Designing an antibody against ribosomal protein bL17

The target is bL17, a protein of the large subunit of the bacterial ribosome. Its sequence is: MARKLGRTTDHRMALLRNLASDLIIHERIETTEAKAKELKSVVEKMITLGKRGDLHARRQASSFLYNQEANENESVIQKLFDDVAPRYEDRQGGYTRVLKLGARQGDGANMAIIELV

The site spreads over helices, strands and loops, and mixes acidic, basic and nonpolar side chains. The binder is an antibody Fv with this starting sequence: VH: QVQLQQSGPRLVRPSQTLSLTCAISGDSISSKKAAWSWIRQSPSRGLEWLGRTRYYTKYFNDYAVSVKSRITVNPDTSRNQFTLQLNSVTPEDTALYYCARQGSAASGGLPDAFDYWGQGTLVTVSS VL: QSALTQPASVSGSPGQSITISCTGTSSDVRVMLLVNWYQQHPDKAPKVLLYETDKRPSGVSSRFSGSKSGNTASLTISGLQAEDQADYHCSSDPNRFTWVFGGGTKLTVL

A model of the two together, with the target as the first chain:
Amino acid sequence: MARKLGRTTDHRMALLRNLASDLIIHERIETTEAKAKELKSVVEKMITLGKRGDLHARRQASSFLYNQEANENESVIQKLFDDVAPRYEDRQGGYTRVLKLGARQGDGANMAIIELV
Amino acid sequence: QVQLQQSGPRLVRPSQTLSLTCAISGDSISSKKAAWSWIRQSPSRGLEWLGRTRYYTKYFNDYAVSVKSRITVNPDTSRNQFTLQLNSVTPEDTALYYCARQGSAASGGLPDAFDYWGQGTLVTVSS
Amino acid sequence: QSALTQPASVSGSPGQSITISCTGTSSDVRVMLLVNWYQQHPDKAPKVLLYETDKRPSGVSSRFSGSKSGNTASLTISGLQAEDQADYHCSSDPNRFTWVFGGGTKLTVL
């Protein structure tokens, strides 16, 4: 049965926020091809905010990403602004790529890797 | 043109620390377009990537799991060089050691490829 | 040992095409997403030959080409020449923080 519109949207956004945070932490994740394509747009927007680097950009990124520990010494937001985004100072877009893996065993879902370039 | 020049002792005793230096010319240890790696080669293991240092807003290090507890890679911006320290060596650490520049996908270089290498230093670990 | 498996040796005659394979272990498909190839002549450091599976750096002959099918990457050398006699190594990153190499393939030209 289809979920109520608002709950379906909230669940989808929560999933995207988790995946985006995971991609920034691990710089490569495996997911379905459909989610990878959606995630590409989202994470590249986050990296663009990181490149701006100002307080408003940091607030926008913080309002979307879960500010969890990326590693022992930094949060996801810190990693985005201090490590990931500065890598792309000479580049406009194209910060991620999607690599198709084909169907997985079991349910046959089309799988992909999305990674930071 | 980028050149990497290695130096350091060729004989190290077991349990001691192996230390090697890689001097960079034609590029900067602080370049945002590259990372700086140590790789070794032996007949039994082939090529093994050991670790790297890279700079964006600060230096970040990544190490191979197999040596993570023993390795340190240190940049030296004043001398434009970087060093390998490998603690508690055993004869299994006997190898030809290379430093190498690793391109960055983010800066439009050869992404993750080791495009410039030092001349190699054969280090023997024995008593 | 190696997370990437290469044949120990391959041989060919001048003018032929040969292919060197590089196969990831079955437990980690991500090891084989993008593969780099290096050529190493005796007593010299490796030189990058291909990156991102099939791309050639400036100055590398178009006789070298790469492809990938499943968890196997292939380096093909067409129009084999005597100077192609060397060791060939494949490399990949099982995660974005570490790199691995194959065991290497010795190519002998006639």

The prefixes H: and L: mark the antibody's heavy and light chains, and residues without a prefix belong to the target. Numbering runs sequentially along each chain. All structures and binding outcomes here are computed, and none is an experimental measurement.

1. Problem: What does L:L34Y + L:R96K do to the starting design? Solution: The variant comes out ahead in the prediction and becomes the best design so far. In CDR-L1, L:Leu34 only rests against Leu99. Tyrosine keeps that contact and adds hydrogen bonds to Arg97 and Glu115, suiting a spot where nonpolar and charged groups meet. In CDR-L3, L:Lys96 lies against Glu27 and the like-charged Arg28, as the arginine did, and gains a hydrogen bond to the Leu116 backbone. L:Val29 also picks up Leu101. Either mutation could account for the gain.

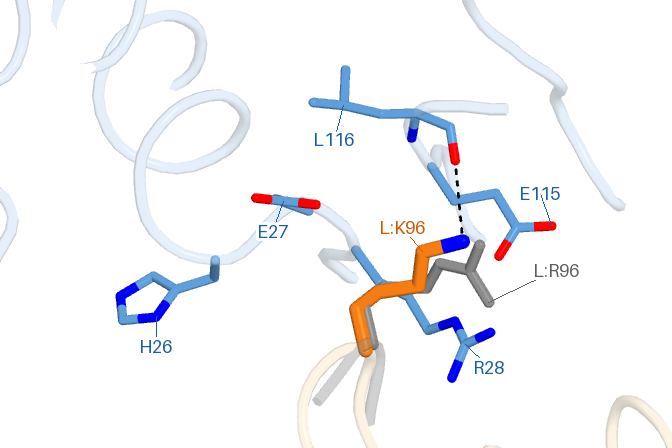
L:R96K beside Glu27, Arg28 and Leu116, with the old side chain gray, the new one orange and target residues blue. Throughout, dashed lines are the polar contacts of just the one model drawn; the text counts only contacts that most of the models share.

2. Problem: How does H:R54Y + L:K96F compare with the best design so far? Solution: It scores far below and is dropped. Before the change, H:Arg54 in CDR-H2 forms a salt bridge with Asp83, and L:Lys96 bonds to the Leu116 backbone. The variant cannot be placed reliably on the target, so its contacts are unknown. Neutral aromatic rings are plausibly poor substitutes for these flexible, charged side chains.

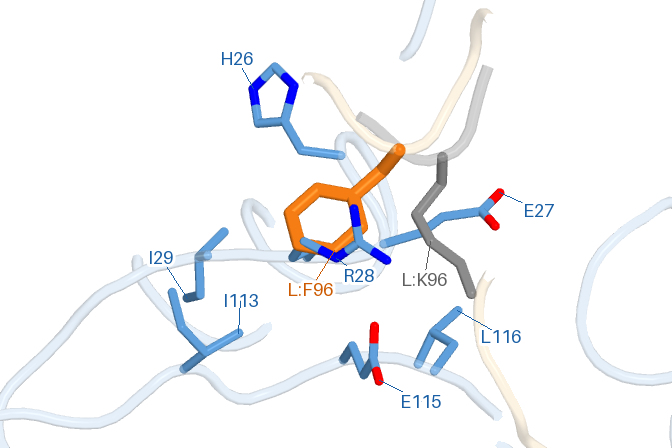
L:K96F laid onto the earlier design's pose, near Glu27, Arg28 and Leu116.

3. Problem: What follows from H:A105L + L:K96Q? Solution: The pair is computed to be strongly unfavorable and is not kept. H:Ala105 in CDR-H3 touches Val117 and bonds to Arg91 through its backbone. Leucine asks for more room there, while glutamine removes the charge of L:Lys96 beside Glu27. No dependable pose emerges to show whether either effect matters.

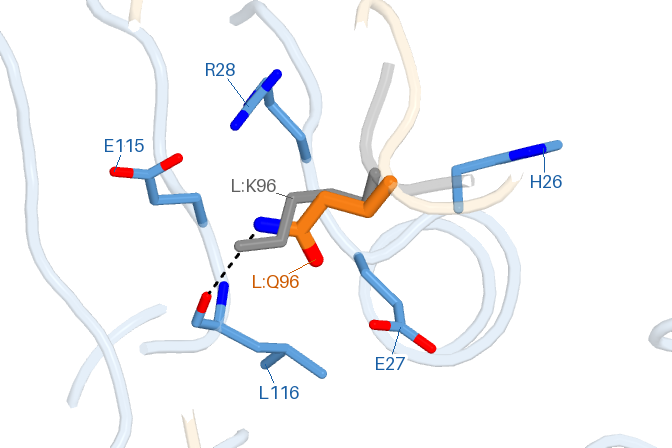
L:K96Q with His26, Glu27, Arg28 and Leu116 of the target.

4. Problem: Where does L:Y34L + L:D93Q land? Solution: It comes out behind in the prediction, so variant 1 stands. Returning to leucine preserves the Leu99 contact but gives up the hydrogen bonds to Arg97 and Glu115. In CDR-L3, L:Gln93 retains the backbone hydrogen bond to Arg28 but, being neutral, loses the aspartate's salt bridge. Both mutations remove polar interactions, and both may contribute.

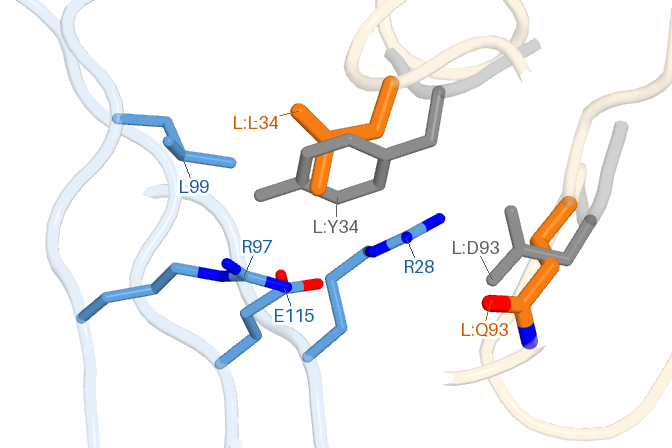
L:Y34L + L:D93Q with Arg28, Arg97, Leu99 and Glu115.

5. Problem: What is the effect of H:A105P + L:V31Y? Solution: This variant is expected to be a stronger binder, and both mutations are carried forward. Proline stays against Val117, although the backbone bond to Arg91 disappears, as does the packing of H:Thr57 against Asp82. In CDR-L1, L:Val31 has no lasting contact, whereas tyrosine reaches Leu101 and hydrogen-bonds to Glu30. The added reach, a stiffer CDR-H3, or both may outweigh the losses.

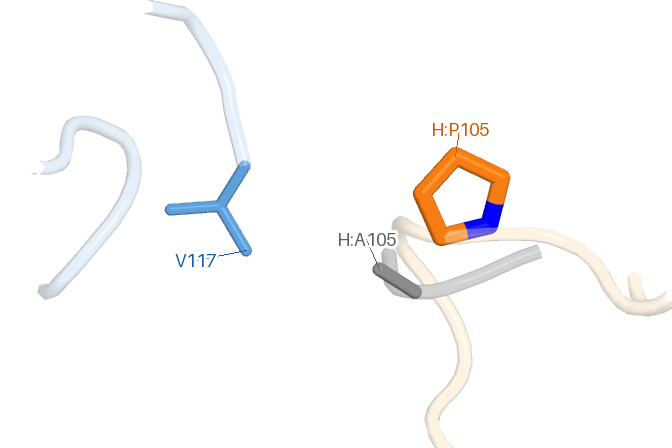
H:A105P next to Val117 of the target.

6. Problem: How does L:Y34D + L:P94E + L:K96P fare? Solution: It falls far behind in the prediction, leaving variant 5 in place. Its position on the target is uncertain, so only the old contacts offer clues. Aspartate would put a negative charge near Glu115, where L:Tyr34 forms a hydrogen bond. Glutamate replaces a CDR-L3 proline that only grazes Arg28, and proline cannot copy the bond from L:Lys96 to Leu116. Moving a proline may also reshape the loop.

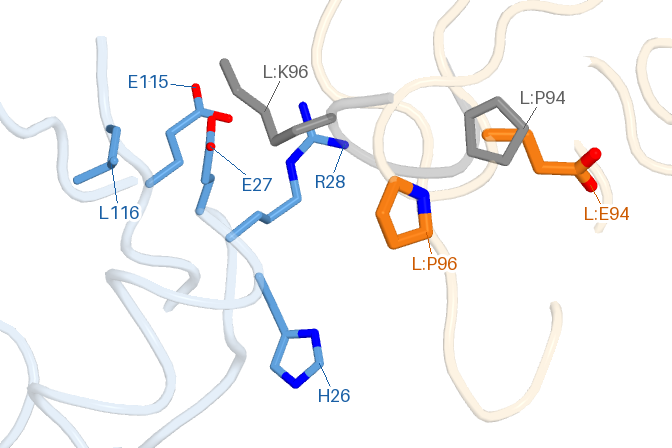
L:K96P + L:P94E laid onto the earlier design's pose, near Glu27, Arg28 and Leu116.

7. Problem: What happens with H:K32Y + H:R54Y + L:Y34R? Solution: The variant scores far below the best design so far and is set aside. H:Lys32 in CDR-H1 and H:Arg54 form salt bridges with Glu89 and Asp83 respectively, and the tyrosines replacing them hardly reach those residues. L:Arg34 pairs with Glu115 but brings its positive charge close to Arg28 and Arg97. Lost attraction on the heavy chain and new repulsion on the light chain probably add up.

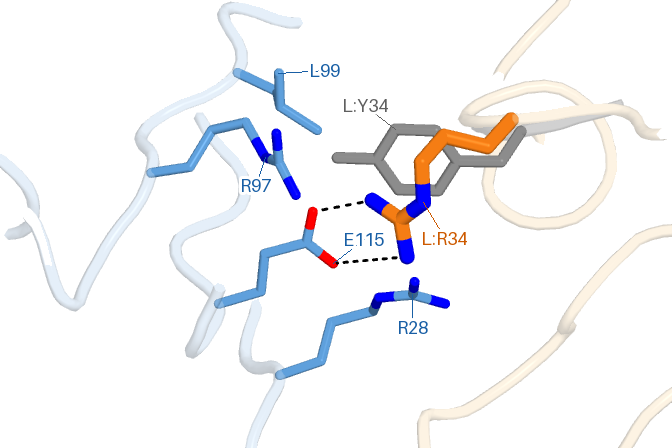
L:Y34R among Arg28, Arg97, Leu99 and Glu115.

8. Problem: What does H:A35H + H:Y55F + H:G103P bring? Solution: The combination is computed to be favorable and becomes the best design so far. These positions lie in CDR-H1, CDR-H2 and CDR-H3 respectively, and none holds a steady contact with the target before or after. Elsewhere, H:Thr57 and H:Phe60 settle against Asp82 and the L:Pro94 backbone bonds to Arg28, while H:Ala106 loses Tyr88. An indirect effect on loop shape is plausible, but contacts at the mutated positions do not explain the result.

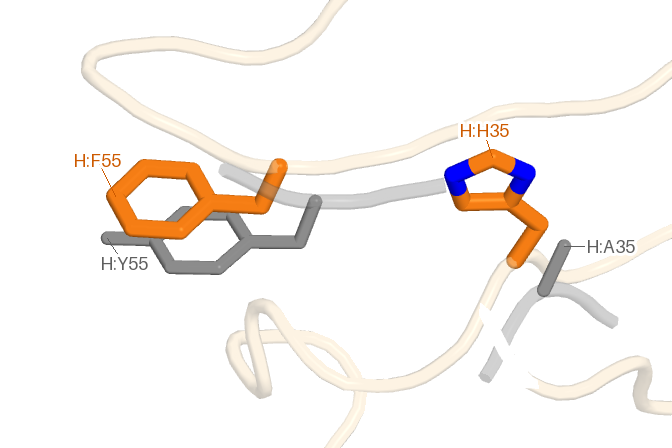
H:A35H + H:Y55F, with no target residue close enough to be drawn.

9. Problem: Does H:F60Y + H:P105Y + L:Y34Q help or hurt? Solution: The variant is expected to be a weaker binder and is not adopted. In CDR-H2, H:Tyr60 trades the phenylalanine's Asp82 contact for a hydrogen bond to Glu74. H:Tyr105 keeps Val117, leaves Arg87 and bonds to Arg91. L:Gln34, however, merely brushes Arg97, giving up the tyrosine's hydrogen bonds and packing, and L:Val29 loses Leu101. These light-chain losses may outweigh the new heavy-chain bonds.

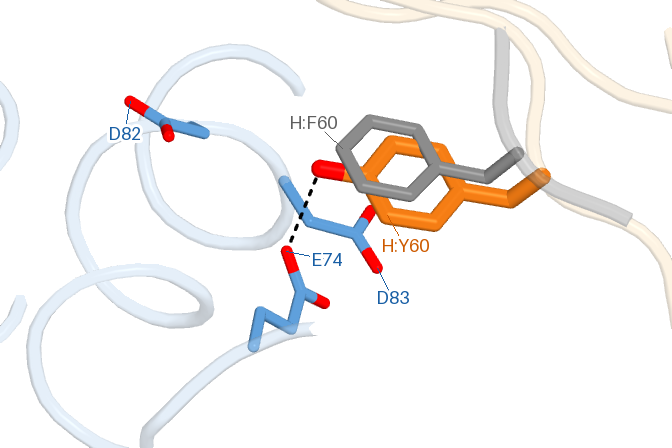
H:F60Y with Glu74, Asp82 and Asp83.

10. Problem: What comes of H:R54I + L:Y34N? Solution: It comes out far behind in the prediction and is discarded. No trustworthy pose is available. Isoleucine cannot replace the salt bridge from H:Arg54 to Asp83, and asparagine is probably too short to span Arg97, Leu99 and Glu115 as L:Tyr34 does.

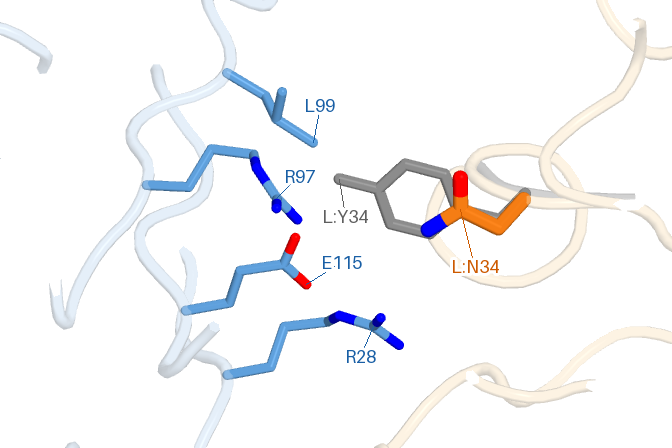
L:Y34N laid onto the earlier design's pose, near Arg97, Leu99 and Glu115.

11. Problem: How does the design respond to L:L33Y + L:K96G? Solution: The change is computed to be highly unfavorable, and variant 8 stays. L:Leu33 in CDR-L1 fits against Arg28 and Leu99, where tyrosine may be too bulky. Glycine removes the L:Lys96 side chain from Glu27 and Arg28 and could loosen the loop. Both readings are tentative because the new complex has no well-defined arrangement.

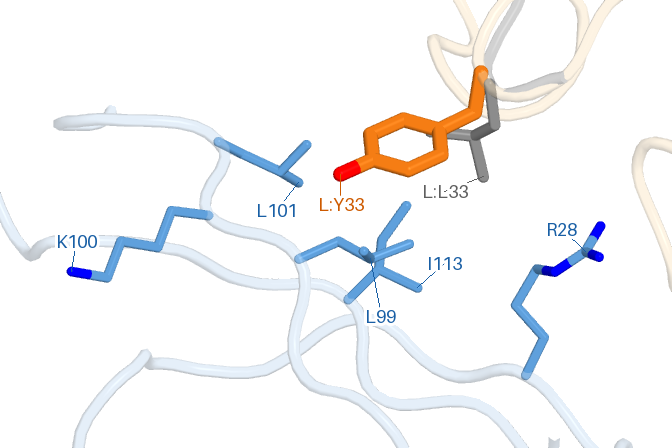
L:L33Y with Arg28, Leu99, Leu101 and Ile113.

12. Problem: Where does H:H35N + L:P94L stand? Solution: It scores far below the best design so far and is dropped. Neither histidine nor asparagine at heavy-chain position 35 steadily touches the target. L:Leu94 loses the proline's backbone hydrogen bond to Arg28, and neighboring L:Asp93 loses its own. H:Thr57 and L:Val29 also shed packing, although L:Arg30 and L:Tyr31 engage Glu30. Proline may hold CDR-L3 in shape for Arg28, but an indirect cost of H:H35N remains possible.

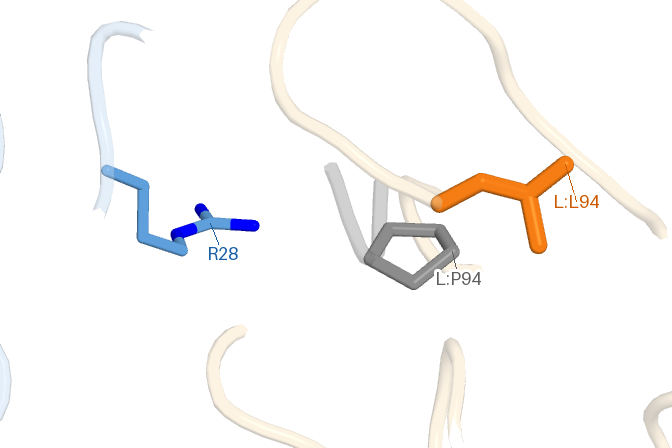
L:P94L beside Arg28 of the target.

13. Problem: What does H:T57S + L:L33A change? Solution: The result is expected to be a weaker binder, so neither mutation is kept. In CDR-H2, serine preserves the threonine's bond to the Asp82 backbone but, lacking its methyl group, loses Pro86. Alanine gives up the leucine's packing against Arg28 and Leu99. The hydrogen bonds of L:Tyr34 and L:Pro94 vanish too. Gains elsewhere, including a salt bridge from L:Glu52 to Arg97, apparently do not compensate.

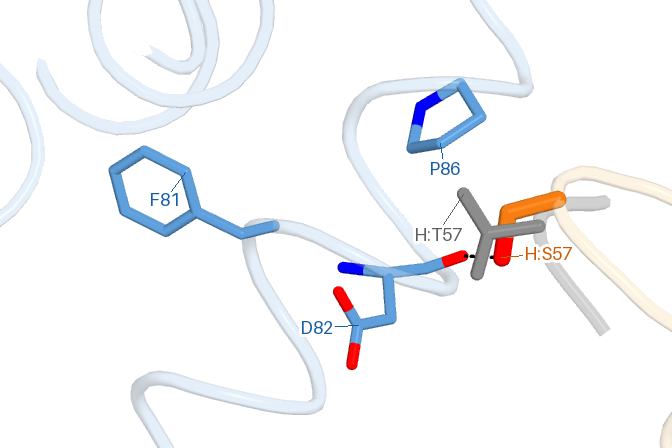
H:T57S with Phe81, Asp82 and Pro86.

14. Problem: How does H:A106Y + L:L33I + L:K96Y turn out? Solution: It finishes far behind in the prediction and is set aside. In CDR-H3, H:Ala106 touches only Arg87, while tyrosine bonds to Glu27, Arg87 and Arg91 and reaches Tyr88 and Val117. Yet H:Pro105 loses Val117, and H:Thr57 and H:Phe60 lose packing against Asp82. L:Ile33 shifts from Arg28 and Leu99 to Ile113, and L:Tyr96 keeps only Glu27. A well-connected new residue seems unable to repay losses spread across the interface.

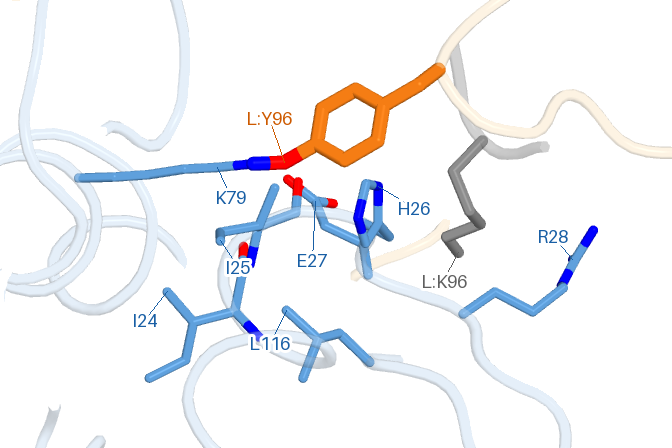
L:K96Y with His26, Glu27, Arg28 and Leu116.

15. Problem: What is the outcome of H:F60Y + L:K96R? Solution: The pair is computed to be unfavorable and is not carried forward. H:Tyr60 again exchanges Asp82 for Glu74. L:Arg96 keeps the Leu116 bond and adds a salt bridge to Glu27, but its charge now sits near Arg87 as well as Arg28. That repulsion or the lost Asp82 contact could be responsible.

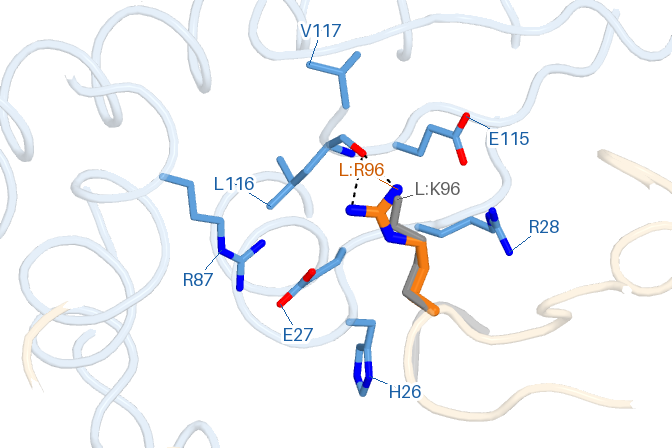
L:K96R among Glu27, Arg28, Arg87 and Leu116.

16. Problem: How does L:K96Y + L:F97Y compare? Solution: It scores below the best design so far, which is retained. L:Tyr96 touches Glu27 but loses the lysine's contacts with Arg28 and Leu116. Next to it in CDR-L3, L:Tyr97 gains hydrogen bonds to Glu27 and Lys79 while giving up the phenylalanine's contact with His26. Hydrogen bonds at a protein surface compete with water, so these may return too little.

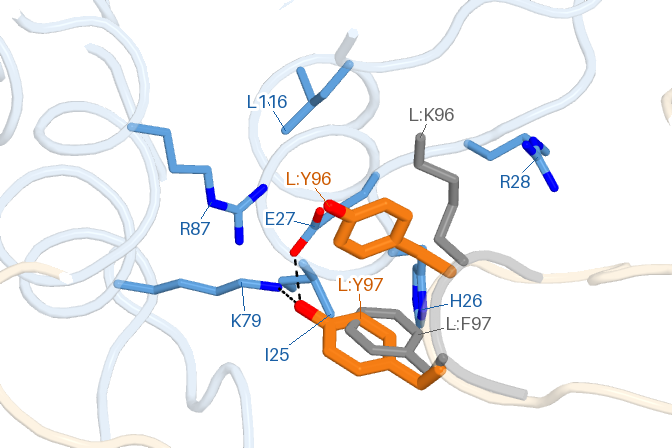
L:K96Y + L:F97Y with His26, Glu27, Arg28, Lys79 and Leu116.

The overall best is variant 8, which carries H:A35H + H:Y55F + H:G103P + H:A105P + L:V31Y + L:L34Y + L:R96K. It is expected to be a much stronger binder than the starting design, and its interface is predicted with confidence. Its sequence is: VH: QVQLQQSGPRLVRPSQTLSLTCAISGDSISSKKAHWSWIRQSPSRGLEWLGRTRFYTKYFNDYAVSVKSRITVNPDTSRNQFTLQLNSVTPEDTALYYCARQPSPASGGLPDAFDYWGQGTLVTVSS VL: QSALTQPASVSGSPGQSITISCTGTSSDVRYMLYVNWYQQHPDKAPKVLLYETDKRPSGVSSRFSGSKSGNTASLTISGLQAEDQADYHCSSDPNKFTWVFGGGTKLTVL

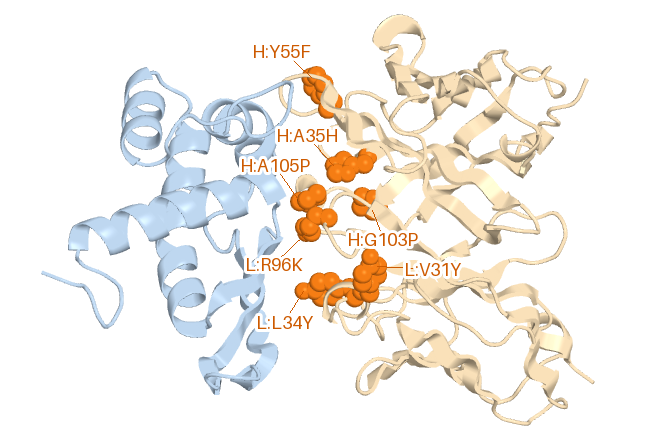
The whole final complex, with the target pale blue, the binder pale orange and side chains that differ from the start as orange spheres.

Because mutations always come in groups here, preferences at single positions are inferences. On the light chain, the predictions favor L:Tyr34, which both packs against Leu99 and bonds to Arg97 and Glu115, beside a medium-sized nonpolar L:Leu33. Around Arg28 they favor an acidic L:Asp93, a rigid L:Pro94 and a flexible L:Lys96 that reaches the Leu116 backbone, with aromatic L:Phe97 against His26 and Glu27. L:Tyr31 is retained, although its Glu30 contact does not persist in the final model.

On the heavy chain, the predictions favor positive H:Lys32 and H:Arg54 opposite Glu89 and Asp83. Aromatic H:Tyr56 and H:Phe60 and hydrogen-bonding H:Thr57 cover the helical stretch from Asp82 to Arg87, while compact H:Pro105 and H:Ala106 sit against Arg87.

The predictions disfavor variants that remove those salt bridges, replace L:Tyr34 or L:Lys96, bring more positive charge near the target's arginines, or put bulky residues at heavy-chain positions 105 and 106. Extra hydrogen bonds are a poor guide when they come with the loss of established contacts.